The starting design is a 64-residue minibinder that lays its fourth strand along a strand of the target, a glyoxalase-related protein domain-containing protein, and rests its helix against a neighboring target loop.

Target sequence: MSFSLDTPSAHSLKSEAKALRAQRDQAGENLSHGAALEAVARSHGYRDWNTARAALPDRVVSPWQVGSRVKGFYLDQPFSGMLIGVQLLGNMQSYTVTIQFDEPVNVTPTFMFAALRHRVVSTIDLHGISNAMRGNGNPQLVLKRA

Starting binder sequence: MRIEFFKKIDGITAIAYLDEDGIFNMTIDFENGEIVTARVKVDPSSDLEEIFLEFIEEIIKINQ

Backbone model:
């Protein structure tokens, strides 16, 4: 399984540069902020950071809008529904979403009776993958535009 | 609707009632907006309060 960023931005490259600095610092190297930005820009095929910044949007426009139809998987069960809440988190890379399911999802398949979730709140990344995971390693929520 | 059981604790509000068809209806509303329901066919020997409390406990456990 692999994740890919659909759209690079100046913000996302700065985040990569910060991660690169943290990695090098952990290895005992003192990589400057400017050098990290240049390295990240070149890894994306740009001549330098100034060129990358000029060619990229400051941020990716949100893929998630209140009122839109959504589909996907919740607890590995397919669903369809409506996105009724969206909040971009402070890291600018994650969203808290509220989904109203068209048909509720049974969240207690082994309990004495079925308990049905009608509305779920979850934190997802830009690709619609929740940070919460099931015991089998799958994301608890995979959100797609309908 | 006649509410037979009500419980409000940190982050949730739970209600339950028995309808005219003999179905015990339970709803949990979470403060964050999540909603869970259950509908259970019951008989005269059922301990409705016990069922209600077990529902709440299970759903809280799942949300951990």
């Amino acid at each position: 399984m692999s994740f890919s960023l659909d759209t690079p931005s100046a913000h996302s490259l700065k985040s990569e540069a910060k991660a690169l600095r943290a990695q090098r610092d952990q290895a005992g190297e003192n990589l400057s902020h400017g050098a990290a930005l240049e390295a990240v820009a070149r890894s994306h095929g740009y001549r330098d950071w100034n060129t990358a910044r000029a060619a990229l949007p400051d941020r990716v426009v949100s893929p998630w809008q209140v009122g839109s139809r959504v589909k996907g998987f919740y607890l590995d069960q397919p669903f369809s529904g409506m996105l009724i809440g969206v909040q971009l988190l402070g890291n600018m890379q994650s969203y808290t979403v509220t989904i109203q399911f068209d048909e509720p999802v049974n969240v207690t398949p082994t309990f004495m009776f079925a308990a049905l979730r009608h509305r779920v709140v979850s934190t997802i990344d830009l690709h619609g993958i929740s940070n919460a995971m099931r015991g089998n390693g799958n994301p608890q929520l995979v959100l797609k535009r309908a | 609707m006649r509410i037979e059981f009500f419980k409000k604790i940190d982050g949730i509000t739970a209600i339950a009632y028995l309808d005219e068809d003999g179905i015990f209806n339970m709803t949990i509303d979470f403060e964050n907006g999540e909603i869970v329901t259950a509908r259970v066919k019951v008989d005269p020997s059922s301990d409705l309060e016990e069922i209600f409390l077990e529902f709440i406990e299970e759903i809280i456990k799942i949300n951990q």

Binder Ile35 and Thr37 form backbone hydrogen bonds along the target stretch from Leu116 to Arg119. Binder Met26, Ala38, Val40, Ile51 and Phe55 gather around target Phe113. All structures and binding changes here are computed by a model, not measured. Each mutant is built on and compared with the parent sequence, the best design up to that point.

## Mutant 1: Ile35Tyr

Binder Ile35 lies against target His118 and Arg119, pairing with their backbones. Tyrosine is predicted to strengthen binding and joins the parent sequence. It hydrogen-bonds to target Gln100, which isoleucine's side chain cannot do, and this probably helps. The hydrogen bond to target Arg119 now comes from the backbone of binder Gly33, and binder Val36 gains contact with target Leu116.

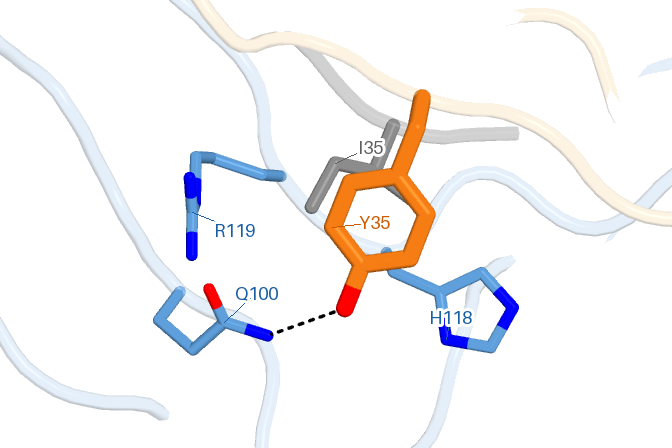
Ile35Tyr beside target Gln100, His118 and Arg119, with the old side chain gray, the new one orange and target residues blue. In every panel, a dashed line is a polar contact in that particular model; the text counts only contacts that most of the models share.

## Mutant 2: Gly33Leu

The backbone of binder Gly33 hydrogen-bonds to target Arg119. The leucine mutant is predicted to bind worse and is dropped. That bond survives, but binder Tyr35 loses its bond to target Gln100. Glycine's flexibility may help position the strand.

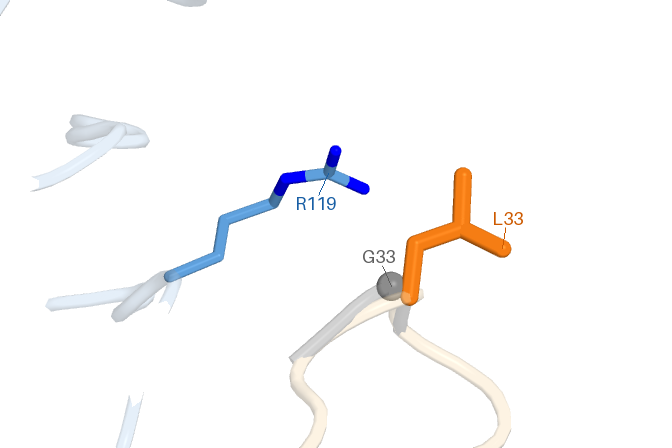
Gly33Leu beside target Arg119.

## Mutant 3: Glu34Lys, Val40Lys, Phe55Asp

Binder Glu34 lies along target Arg119, Val120 and Val121, bonding to the Val121 backbone. Binder Val40 and Phe55 touch target Phe113, and Phe55 also meets target Ala115. Together the edits are predicted to destabilize the complex severely, so the parent sequence stands. No reliable bound structure emerges. Placing charges around a hydrophobic ring is a plausible cost, though no edit is isolated.

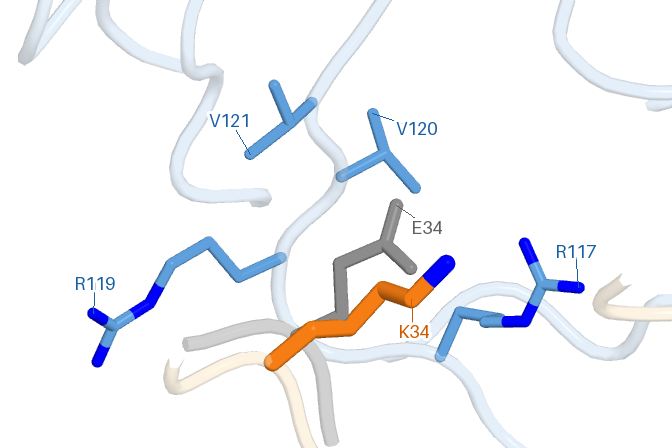
Glu34Lys with target Arg117, Arg119, Val120 and Val121.

## Mutant 4: Asn32Ser, Ala38Ile, Phe55Arg

Binder Asn32 touches target Val121, while binder Ala38 and Phe55 contact target Phe113. This combination is predicted to bind far worse and is discarded. The model cannot place the binder with confidence. Crowding or charge near Phe113 could be responsible, as could losing the asparagine.

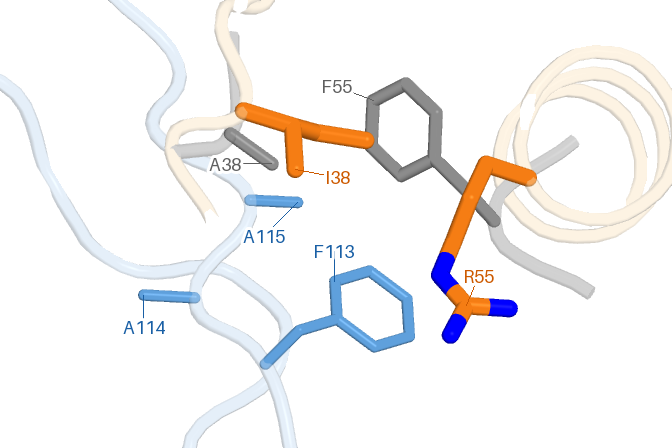
Ala38Ile and Phe55Arg with target Phe113, Ala114 and Ala115.

## Mutant 5: Asn63Asp

Asn63, at the end of the binder helix, hydrogen-bonds to target Arg117. Aspartate is predicted to stabilize the complex greatly and is carried forward. It forms a salt bridge with Arg117, and binder Glu34 now does too. The likely benefit is a complementary charge added with almost no change in shape.

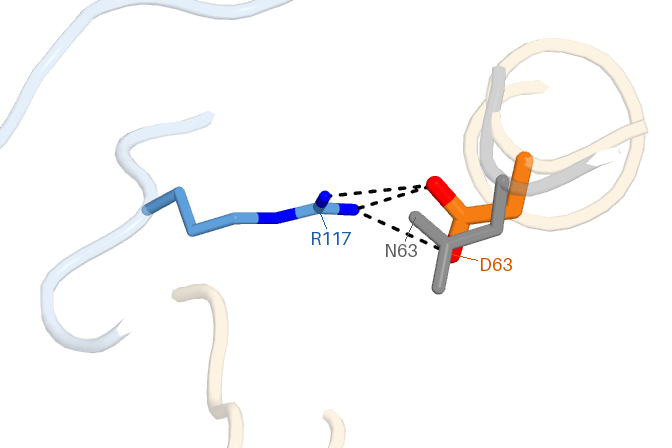
Asn63Asp beside target Arg117.

## Mutant 6: Tyr35Trp

Binder Tyr35 rests on target His118 and Arg119 and bonds to Gln100. Tryptophan is predicted to weaken binding, so tyrosine stays. The larger ring keeps the packing and backbone pairing but loses the Gln100 bond, suggesting that the tyrosine hydroxyl matters more than aromatic bulk.

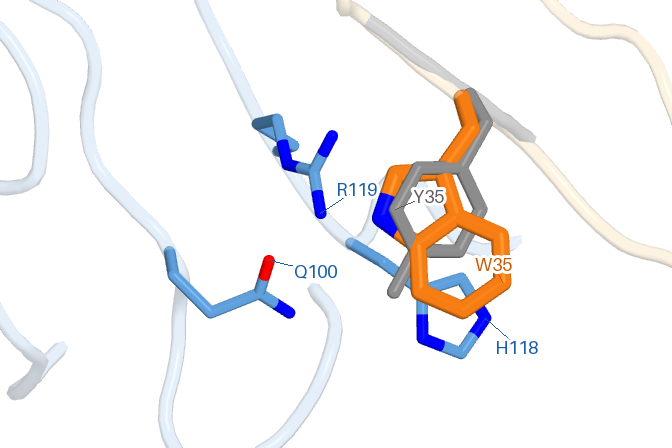
Tyr35Trp with target Gln100, His118 and Arg119.

## Mutant 7: Arg2Lys

Arg2, in a loop at the binder's amino terminus, has no lasting contact with the target. Predicted binding is about the same with lysine, which is not adopted. It keeps the positive charge and likewise stays off the interface.

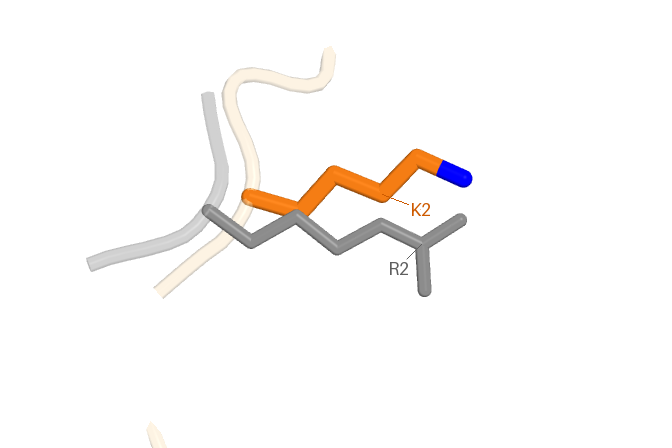
Arg2Lys, with no target residue close enough to draw.

## Mutant 8: Glu34Asp, Phe55Ile, Glu58Arg

Binder Glu34 bridges to target Arg117. On the binder helix, Phe55 meets target Phe113 and Ala115, and Glu58 meets target Phe111. The edits are predicted to weaken binding sharply, and none is kept. The bound arrangement is too uncertain to read, so the cost could lie in the strand, the helix or both.

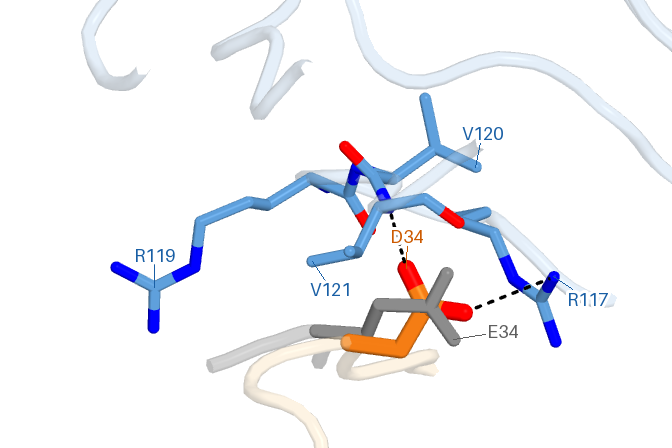
Glu34Asp with target Arg117, Arg119, Val120 and Val121.

## Mutant 9: Ile9Val

Ile9 sits in the binder's first strand without a consistent target partner. Valine leaves predicted binding essentially unchanged, and the parent sequence stands. It finds no partner either, and the lost methyl group appears tolerated.

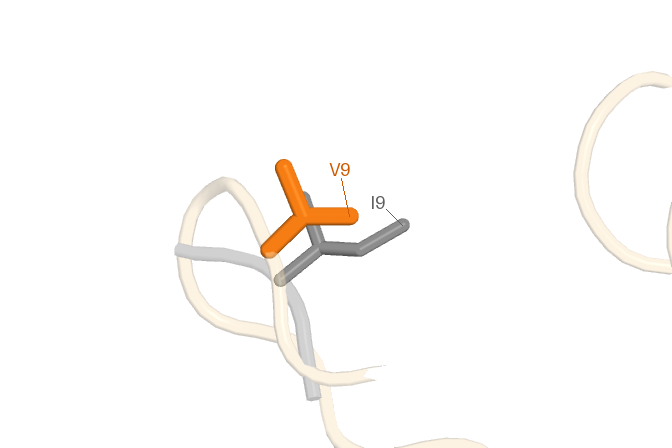
Ile9Val, with no target residue nearby.

## Mutant 10: Thr37His

Binder Thr37 pairs with the backbone of target Leu116, and both touches and hydrogen-bonds to target His118. With histidine, the binder is predicted to bind far worse, so threonine remains. No dependable binding mode is found. A bulky ring may not fit where the small, strand-favoring threonine does.

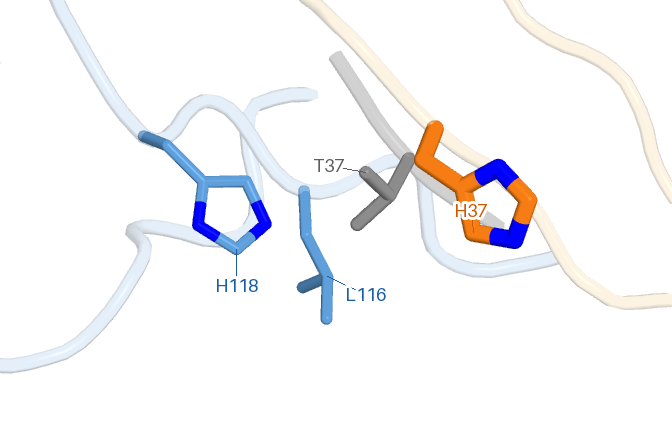
Thr37His with target Leu116 and His118.

## Mutant 11: Ile12Leu

Ile12, in the binder's second strand, makes no regular target contact. The mutant is predicted to bind about as well as the parent sequence and is set aside. Leucine also stays clear of the target, so the altered branching probably goes unfelt.

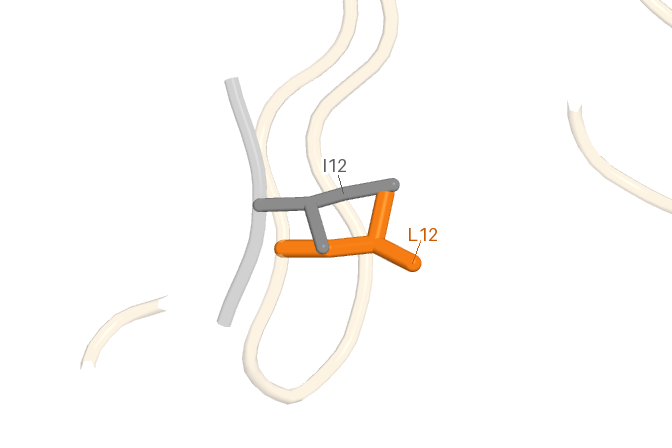
Ile12Leu, with no target residue in drawing range.

## Mutant 12: Glu34Asp

Binder Glu34, now edited alone, bridges to target Arg117 and lies along target Arg119, Val120 and Val121. Aspartate is predicted to destabilize the complex greatly and is rejected. The salt bridge and the bond to the Val121 backbone persist, but packing against Arg119 disappears, as does binder Tyr35's bond to target Gln100. Glutamate's length thus seems to matter even when charge is preserved.

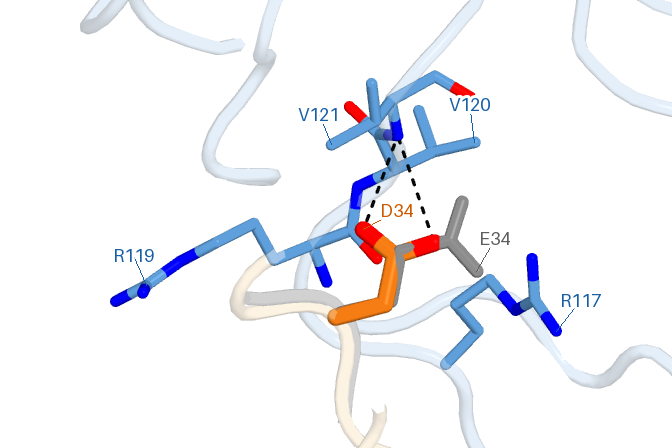
Glu34Asp among target Arg117, Arg119, Val120 and Val121.

## Mutant 13: Asn32Met

Binder Asn32 touches target Val121 from the loop before the pairing strand. Methionine is predicted to weaken binding by a wide margin and is not kept. It still touches Val121, so the contacts do not explain the loss. Asparagine may better suit the loop's shape.

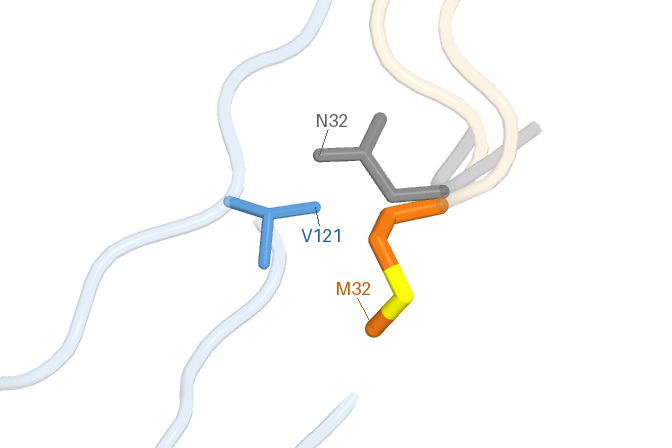
Asn32Met beside target Val121.

## Mutant 14: Glu20Lys

Glu20 occupies a binder loop with no persistent target contact. Reversing its charge has little effect on predicted binding, and the parent sequence is retained. Lysine also has no target partner, which likely explains the indifference.

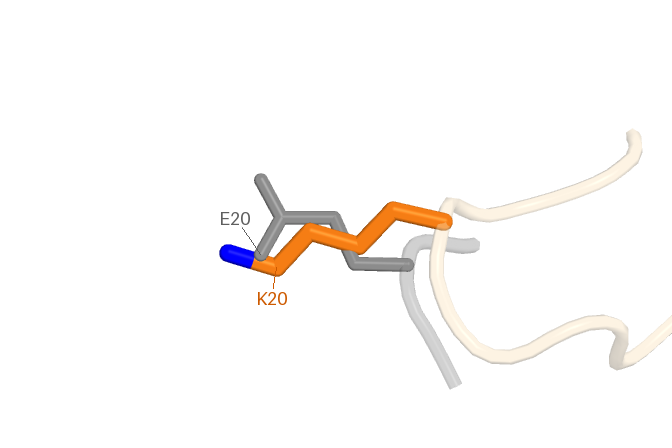
Glu20Lys, with no target residue close by.

## Mutant 15: Glu58Thr

From the binder helix, Glu58 leans on target Phe111. The threonine mutant is predicted to bind much worse, so glutamate stays. Threonine only grazes target Thr108 and Phe111. It is probably too short to cover the ring, and its branched side chain is less suited to a helix.

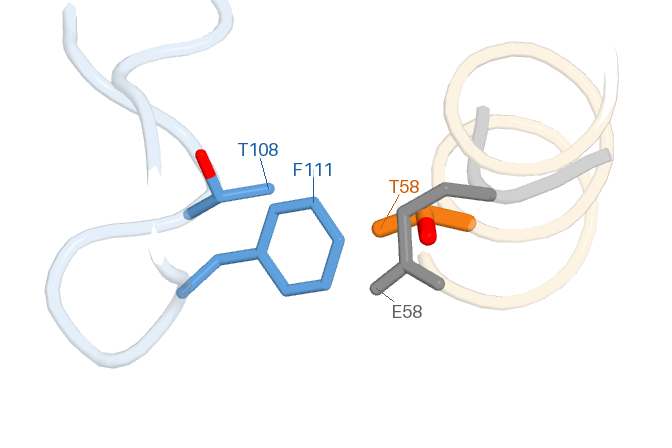
Glu58Thr with target Thr108 and Phe111.

## Mutant 16: Met1His

Met1 begins the binder chain and does not steadily engage the target. The complex is predicted to be about as stable with histidine, which is left out. No contact appears, as might be expected at a loose chain end.

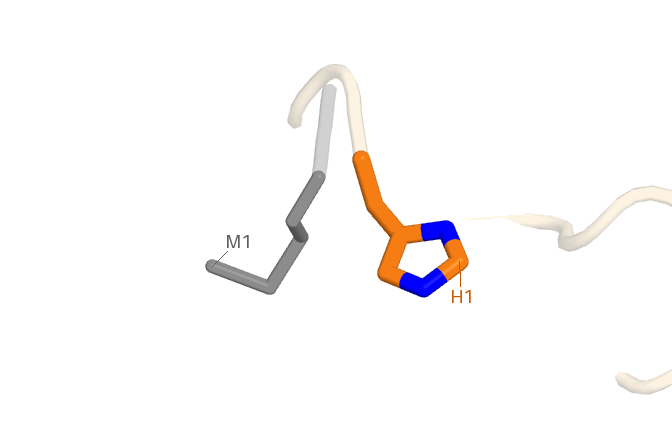
Met1His, with no target residue near enough to show.

## Mutant 17: Ile15Val, Glu54Ala, Ile62Val

Ile15, in the binder's second strand, has no sustained target contact. On the binder helix, Glu54 brushes target Phe111 and Met112, and Ile62 rests against target Val107. Together the edits are predicted to strengthen binding, and all are kept. Binder Val15 remains off the interface, Ala54 skims target Phe111, and Val62 lightly meets target Val107 and Thr108. These contacts do not explain the gain, and no single edit can be credited.

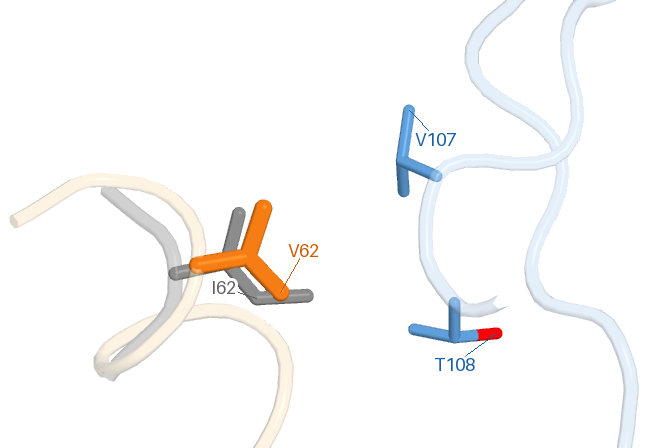
Ile62Val beside target Val107 and Thr108.

## The final design

The best design carries Ile15Val, Ile35Tyr, Glu54Ala, Ile62Val and Asn63Asp. It is predicted to bind far better than the start, with a confidently modelled interface.

Final binder sequence: MRIEFFKKIDGITAVAYLDEDGIFNMTIDFENGEYVTARVKVDPSSDLEEIFLAFIEEIIKVDQ

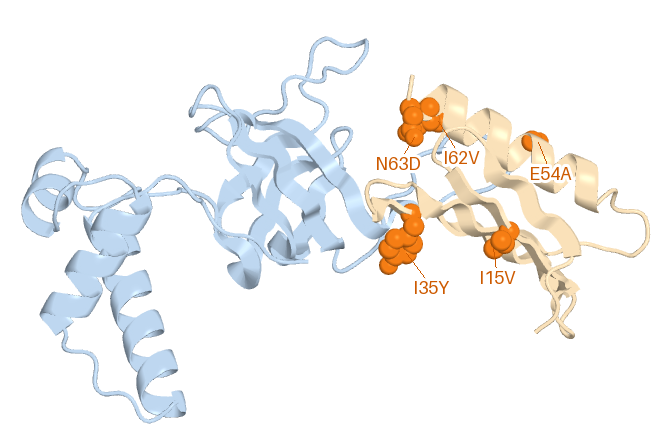
The whole final complex, with the target pale blue, the binder pale orange and side chains that differ from the start as orange spheres.

## What this target wants

The predictions favor a binder strand paired with target Leu116 to Arg119. Along it, they prefer glycine at binder position 33, the reach of glutamate at 34, a tyrosine at 35 that can bond to target Gln100, and compact threonine at 37 beside target His118. Asparagine is preferred at 32, just before the strand. Target Arg117 is best met by negative charge, from binder Asp63 together with Glu34.

At the target loop, the favored design keeps binder Met26, Ala38, Val40, Ile51 and Phe55 as a hydrophobic surface for target Phe113, with the long binder Glu58 against target Phe111. Charges in that hydrophobic surface look risky, although they appear only alongside other edits. The predictions also argue against shortening binder residues 34 or 58, or enlarging 32, 33 or 37, while the edits tried at 1, 2, 9, 12 and 20 make little difference.